Q: The target is a MarR family EPS-associated transcriptional regulator from Rhodoferax antarcticus: MNQPQLSPLHEETHLKVLRLLEGNPRLSQREVSEALGVSLGKTNFCFKALVDKGLIKVQSFRKSQNKLAYAYLLTPVGIAEKSALTARFLKRKMVEYEHLQAEIAVLQLEVSGEPASEKP

The starting design is a 69-residue minibinder: DEEDESDSEYIESLFHEFVDEMEKAVRRQGGPMSEAEMRAFFLRFMREYGYSPEEAEALYELFLRELAQ

Modelled complex:
């Protein structure tokens, strides 16, 4: 009876956002949206979820005399979750790769083992 | 500031992003925005981020209060 479990698509987006912010915590949501090819609405939803879960936090800093800037920093929990998401995403990709390899092997047999033209 | 209210800091980061976009818009049009223009731009900005019209209006009122400080 458990749930609600993130879909693989949501987990992939969460991982991609965490990776971008780890590399550049000063990216704006618009910049993240552009980098991932995801709408601003989806980006904002993801950022809000990550903040609500305590995986990132917002930190202010002074950019100039009368101007503030904000960064989205991974928390220790966020770093751990990024590692867990990385492992799960890799596992899914390895399964996809294995399926692709099997499909390619079948196609290769059809091309080379069922020789085009001489069976009577 | 002393509060652990992550929702408040998150909302302030969105206000910061709006101000950055507003400054870009002011540069493009070559002059300041009227109050009515700023309101329209703010509401559209929040709608782009996925907020409902009602949420955008509430956020605008909060934004004005933050500016008054």
């Amino acid at each position: 009876m458990n749930q609600p479990q993130l879909s693989p698509l949501h987990e992939e987006t969460h991982l991609k956002v965490l990776r971008l912010l780890e590399g550049n915590p000063r990216l704006s949501q618009r910049e993240v949206s552009e980098a991932l090819g995801v709408s601003l609405g989806k980006t904002n939803f993801c950022f809000k979820a990550l903040v609500d879960k305590g995986l990132i936090k917002v930190q202010s800093f002074r950019k100039s005399q009368n101007k503030l800037a904000y960064a989205y920093l991974l928390t220790p929990v966020g770093i751990a979750e990024k590692s867990a998401l990385t492992a799960r995403f890799l596992k899914r990709k390895m399964v996809e790769y294995e399926h692709l390899q099997a499909e390619i092997a079948v196609l290769q047999l059809e091309v080379s083992g069922e020789p085009a033209s001489e069976k009577p | 500031d002393e509060e652990d209210e992550s929702d408040s800091e998150y909302i302030e980061s969105l206000f910061h992003e709006f101000v950055d976009e507003m400054e870009k818009a002011v540069r493009r049009q070559g002059g300041p925005m009227s109050e009515a223009e700023m309101r329209a731009f703010f509401l559209r900005f929040m709608r782009e981020y996925g907020y409902s019209p009602e949420e955008a209006e509430a956020l605008y009122e909060l934004f004005l209060r933050e500016l008054a400080q």

Where do they meet?

A: The binder's first helix lies across a largely hydrophobic patch made of target F47, V51, V58, Y70 and Y72, bordered by the target's charged R30, K48, D52 and K67. Its second helix reaches target Q29, R30, L40, G41 and N44. All structures and outcomes here come from computed predictions of the interface, not from measurements.

Q: Each variant is compared with the best design so far, its parent. What does E9L do?

A: Binder E9, in the first helix, rests against target V58. With leucine, the design is predicted to bind far better and becomes the parent. L9 touches the same valine, so the gain probably comes from matching a nonpolar surface with a nonpolar side chain instead of a charge.

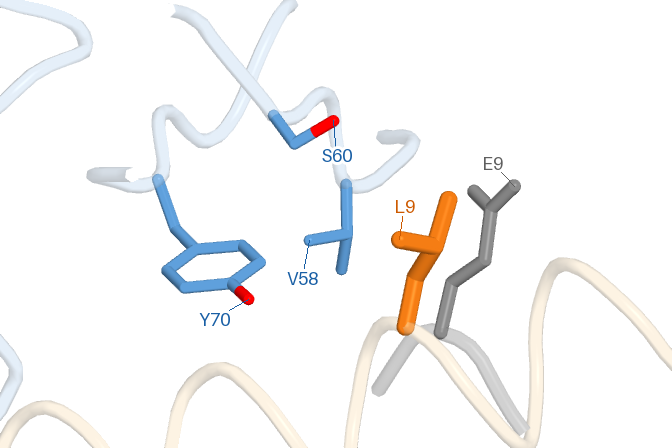
E9L beside target V58, S60 and Y70, with the old side chain gray, the new one orange and target residues blue. Each close-up shows one of several predicted models, with close polar atoms joined by dashes; the text follows the consensus of the predictions, so the two can differ.

Q: What about H16V with E17H?

A: Binder H16 hydrogen-bonds to the target's L68 backbone and touches A69 and Y70. Binder E17 lies against target S28 and Q29, bonding to the backbone of Q29 and R30. The calculation strongly disfavors the pair, and the parent stays. No reliable pose emerges; losing those backbone bonds is a plausible cause, though neither mutation is isolated.

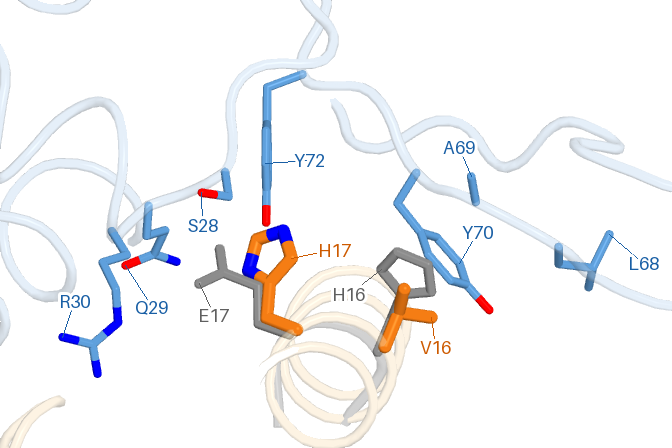
H16V and E17H laid onto the parent's pose, near target Q29, R30, L68 and Y70.

Q: And L9I with E21Y?

A: Binder L9 contacts target V58, while E21, farther along the helix, forms a salt bridge with target R30. The modelled interaction gets weaker, so neither is kept. Isoleucine touches target V58 and Y70, and tyrosine still leans on R30. The missing charge pair may explain the loss, but isoleucine's branched shape could also matter.

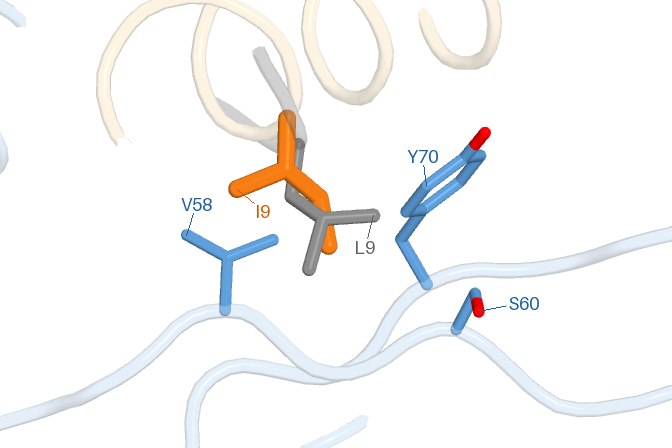
L9I with target V58, S60 and Y70.

Q: How does S6R with Y10F fare?

A: Binder S6 only grazes target V51. Binder Y10 sits among target F47, K48, V51 and V58, hydrogen-bonding to Q29 and N44. Together the mutations are expected to help, and both carry forward. R6 now packs against target V51, and F10 keeps the ring's packing without the hydrogen bonds. The hydroxyl seems dispensable, and arginine's longer chain may add useful surface, but the credit cannot be divided.

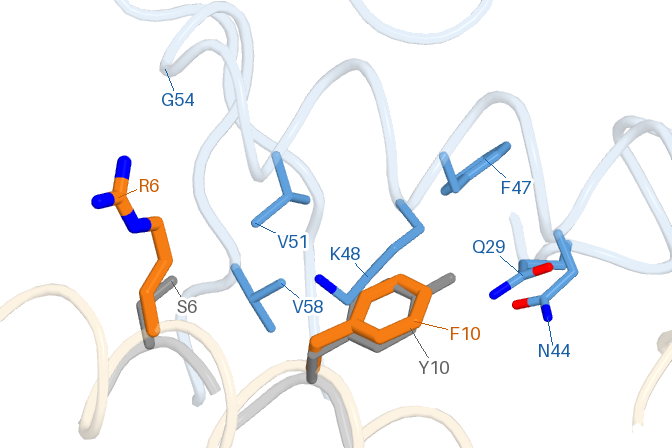
Y10F and S6R among target Q29, N44, F47, K48, V51 and V58.

Q: What happens with E12N?

A: Binder E12, in the first helix, lies against target Y70. The variant is predicted to bind far worse and is dropped. Its placement is uncertain. Glutamate's length, charge or greater tendency to form a helix may matter; the contact alone does not explain so large an effect.

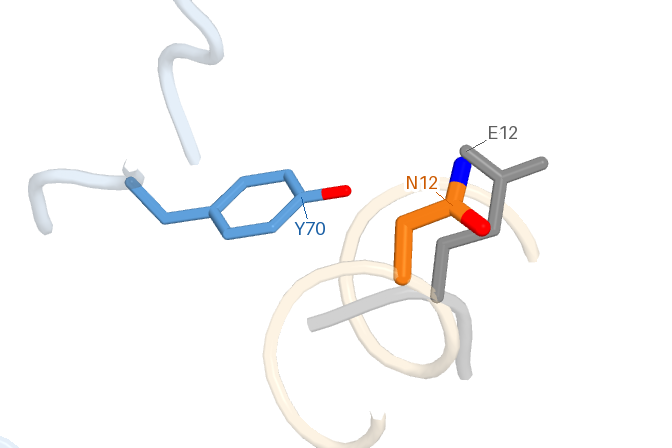
E12N next to target Y70.

Q: And R6H with F10K?

A: Binder R6 touches target V51, and F10 nestles among target F47, K48, V51 and V58. This combination is expected to hurt greatly, leaving the parent in place. There is no dependable pose to inspect. Lysine would put a positive charge on a hydrophobic patch beside target K48, a likely problem, though histidine may contribute.

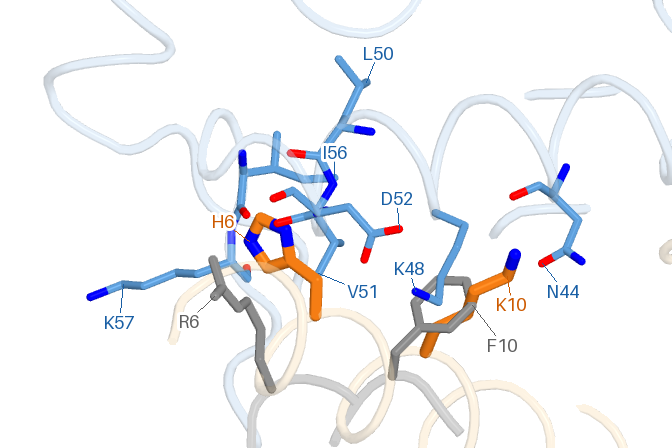
F10K and R6H laid onto the parent's pose, near target N44, K48, V51 and D52.

Q: What comes of H16S with M22E?

A: Binder H16 still bonds to the target's L68 backbone and touches A69 and Y70, while binder M22 has no consistent target contact. The calculation favors this variant, which becomes the parent. S16 retains only the Y70 contact, but binder D20 gains a salt bridge with target K67. A smaller residue might let that pair approach, or the added negative charge might suit the target's basic residues. The two effects are not separated.

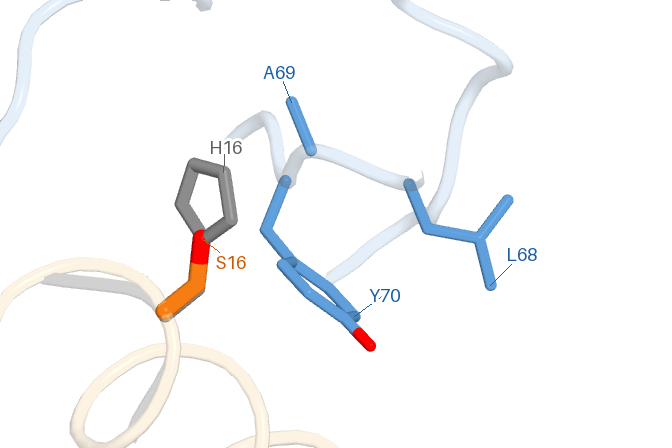
H16S beside target L68, A69 and Y70.

Q: What does E12Y do?

A: It puts an aromatic ring where the binder's glutamate meets target Y70. The modelled interaction gets much weaker, and E12 stays. The binder has no trustworthy placement. Since the smaller asparagine also fares poorly, bulk alone is unlikely to be the reason; both mutations remove a negative charge.

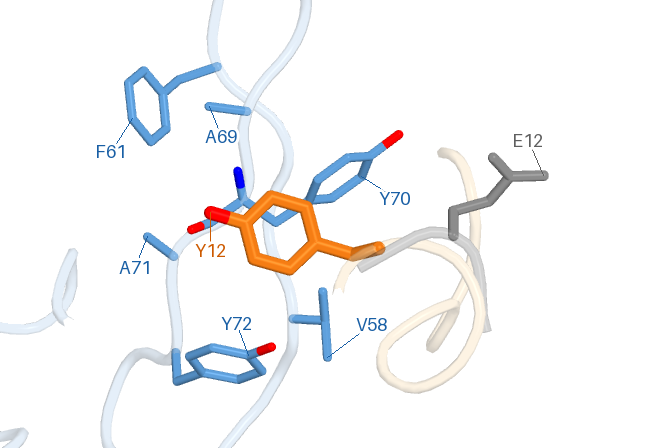
E12Y laid onto the parent's pose, among target V58, F61, Y70 and Y72.

Q: How about E12D with E21K?

A: Binder E12 contacts target Y70, and binder E21 pairs with target R30. Predicted binding is far worse, so the variant is set aside. Its pose is unresolved. Lysine would face a like charge at R30, while aspartate keeps its charge but shortens the reach toward Y70. Either could be costly.

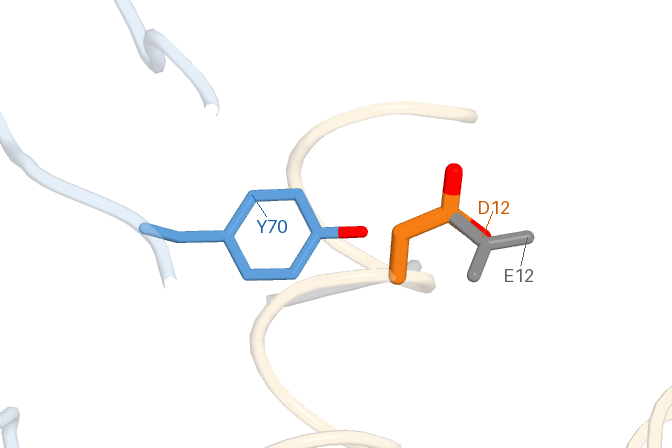
E12D laid onto the parent's pose, beside target Y70.

Q: And E12M with Y49E?

A: Besides binder E12 on target Y70, this changes Y49 in the binder's second helix, which lies against target Q29, L40 and N44 and bonds to N44 through its backbone. The pair is heavily disfavored by the calculation and is not kept. No clear binding arrangement appears. Losing the broad tyrosine ring may undermine the second helix's packing, but replacing E12 could be enough.

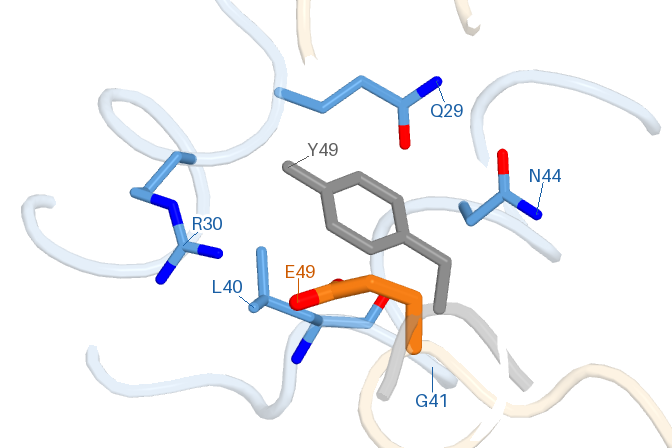
Y49E laid onto the parent's pose, near target Q29, L40 and N44.

Q: What is the effect of E48R?

A: Binder E48, in the second helix, forms a salt bridge with target R30, touches L40 and shares a backbone hydrogen bond with G41. Arginine is expected to hurt badly, and the parent stands. The pose becomes unreliable, plausibly because attraction to R30 turns into repulsion.

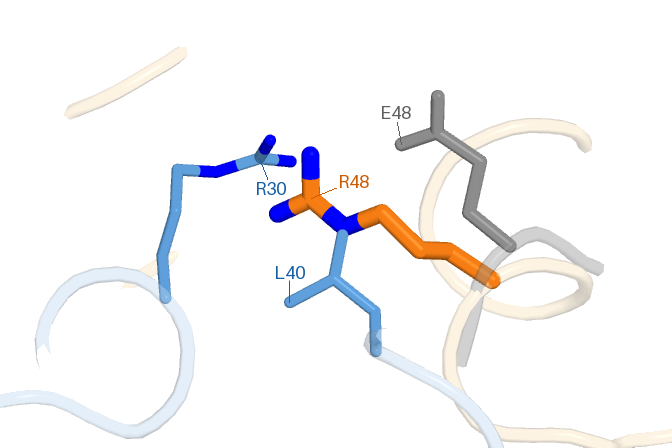
E48R laid onto the parent's pose, with target R30 and L40.

Q: And E48Y?

A: The same glutamate, with its links to target R30, L40 and G41, gives way to a neutral ring. This variant is predicted to bind worse and is dropped. The backbone bond to G41 survives, but the salt bridge and L40 contact go. Removing the charge appears less damaging than reversing it.

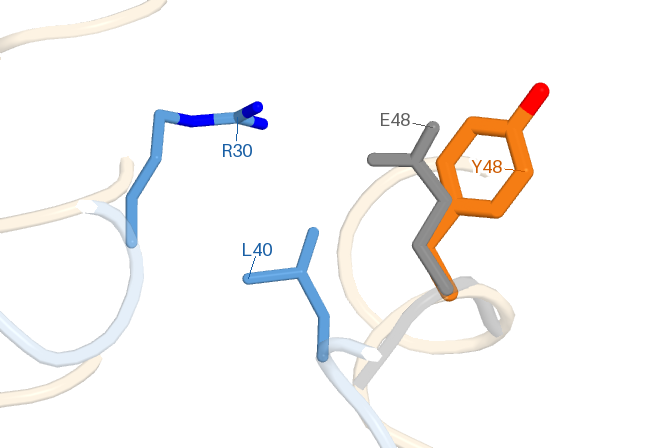
E48Y beside target R30 and L40.

Q: What about L9A with E23S?

A: Binder L9 covers target V58, and E23, in the same helix, makes a salt bridge with target K67. The modelled interaction weakens, so both parent residues remain. Alanine still reaches V58, while serine has no steady partner. Less hydrophobic coverage, the lost charge pair or both may be responsible.

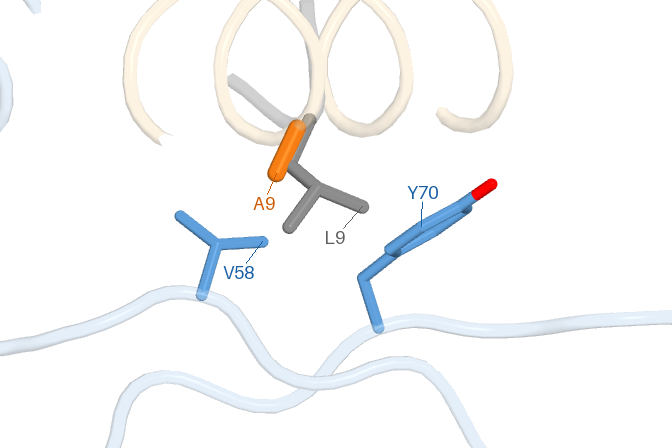
L9A near target V58 and Y70.

Q: How does E12D with S13N turn out?

A: Both binder residues touch target Y70, and S13 also contacts and hydrogen-bonds to target Y72. The calculation strongly disfavors the change, and it is discarded. Both new residues still meet Y70, N13 bonds to Y72, and binder F10 gains a contact with Y72. Elsewhere, binder D7 and E23 lose their salt bridges to target K48 and K67, and binder E17 stops packing against target Q29. The helix may shift to fit the new side chains, at the expense of distant contacts.

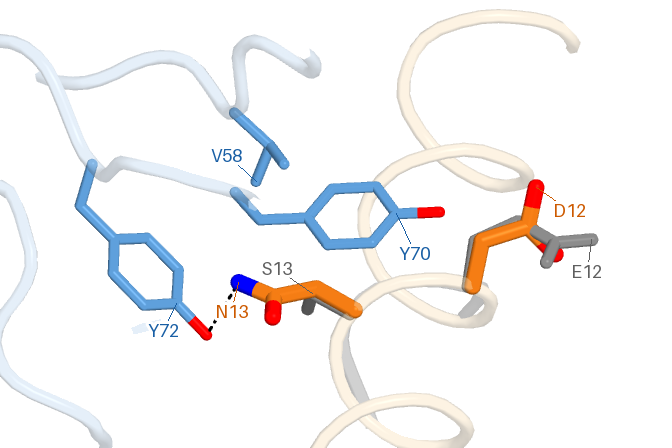
S13N and E12D with target V58, Y70 and Y72.

Q: What does F45L do?

A: Binder F45, in the second helix, just brushes target R30. With leucine, the design is predicted to bind much worse, so phenylalanine stays. There is no convincing pose, and so faint a contact does not account for that. The ring may support the binder's own fold.

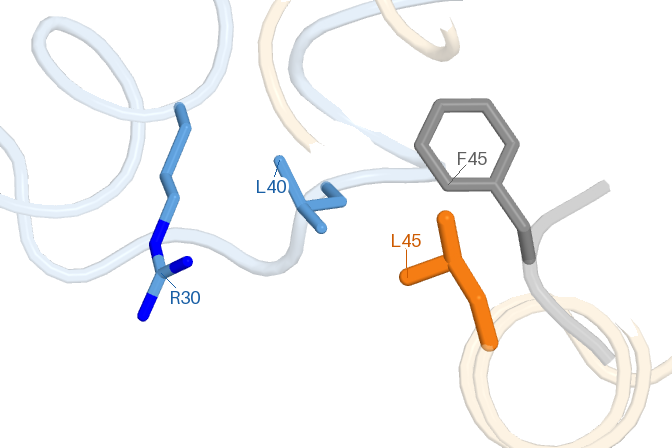
F45L near target R30 and L40.

Q: And S13L with L14T?

A: Binder S13 sits against target Y70 and Y72, bonding to the latter, while binder L14 lightly touches target Q29 and N44. The modelled interaction becomes far weaker, and the parent is retained. L13 spreads over target V58, L68, Y70 and Y72 without the hydrogen bond, and binder S16 gains a bond to the L68 backbone. However, binder R6 leaves target V51, and binder D7 loses both its bridge to target K48 and its unfavorable closeness to D52. Leucine's bulk may displace the helix, or threonine may destabilize it.

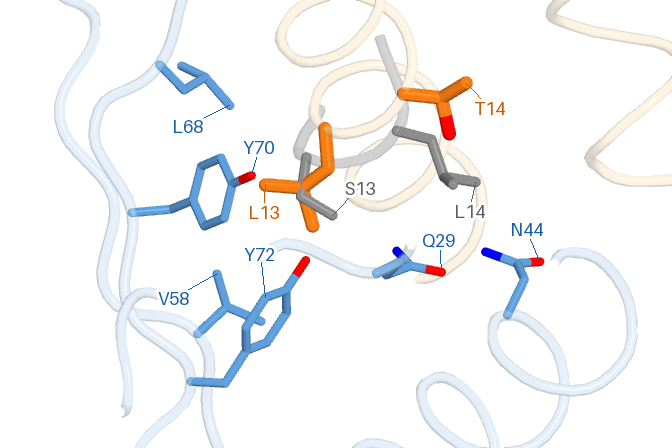
S13L and L14T among target Q29, N44, V58, L68, Y70 and Y72.

Q: What happens with E48G?

A: This removes the binder side chain that pairs with target R30 and touches L40. It is expected to hurt and is not adopted. As with tyrosine, only the backbone bond to target G41 remains, suggesting that glutamate's side chain makes its own contribution. Glycine may also loosen the helix.

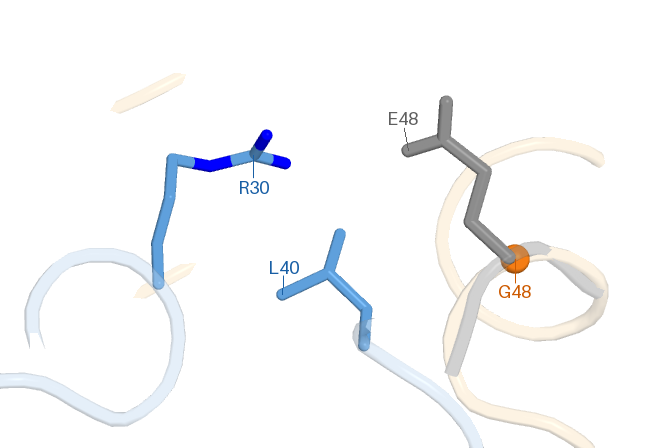
E48G with target R30 and L40.

Q: Where does that leave the design?

A: The best overall carries S6R, E9L, Y10F, H16S and M22E. It is predicted to bind far better than the start, with a confidently modelled interface. Its sequence is: DEEDERDSLFIESLFSEFVDEEEKAVRRQGGPMSEAEMRAFFLRFMREYGYSPEEAEALYELFLRELAQ

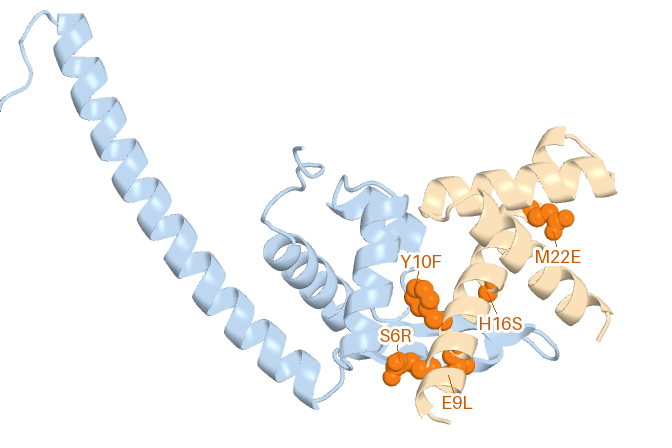
The whole final complex, with the target pale blue, the binder pale orange and side chains that differ from the start as orange spheres.

Q: What does this target want from a binder?

A: The predictions favor hydrophobic side chains at binder positions 9 and 10, over target F47, V51 and V58. Leucine at 9 is the clearest gain. Binder F10 is favored together with R6, which in the final model touches target V51 and pairs with D52. Against target Y70 and Y72, the preferred arrangement has glutamate at 12 and small serines at 13 and 16, although the evidence for both serines comes from paired mutations.

Around that center, the predictions favor acidic binder residues: E21 and E48 for target R30, D20 and E23 for target K67, and E17 for the target's backbone at Q29 and R30. They also favor keeping the binder's aromatic F45 and, less certainly, Y49.

The changes they argue against are replacing binder E12, putting charge on the hydrophobic patch and facing target R30 with a neutral or, especially, positive residue in place of glutamate. Enlarging binder position 13 also looks risky, since a closer local fit may cost contacts farther along the helix.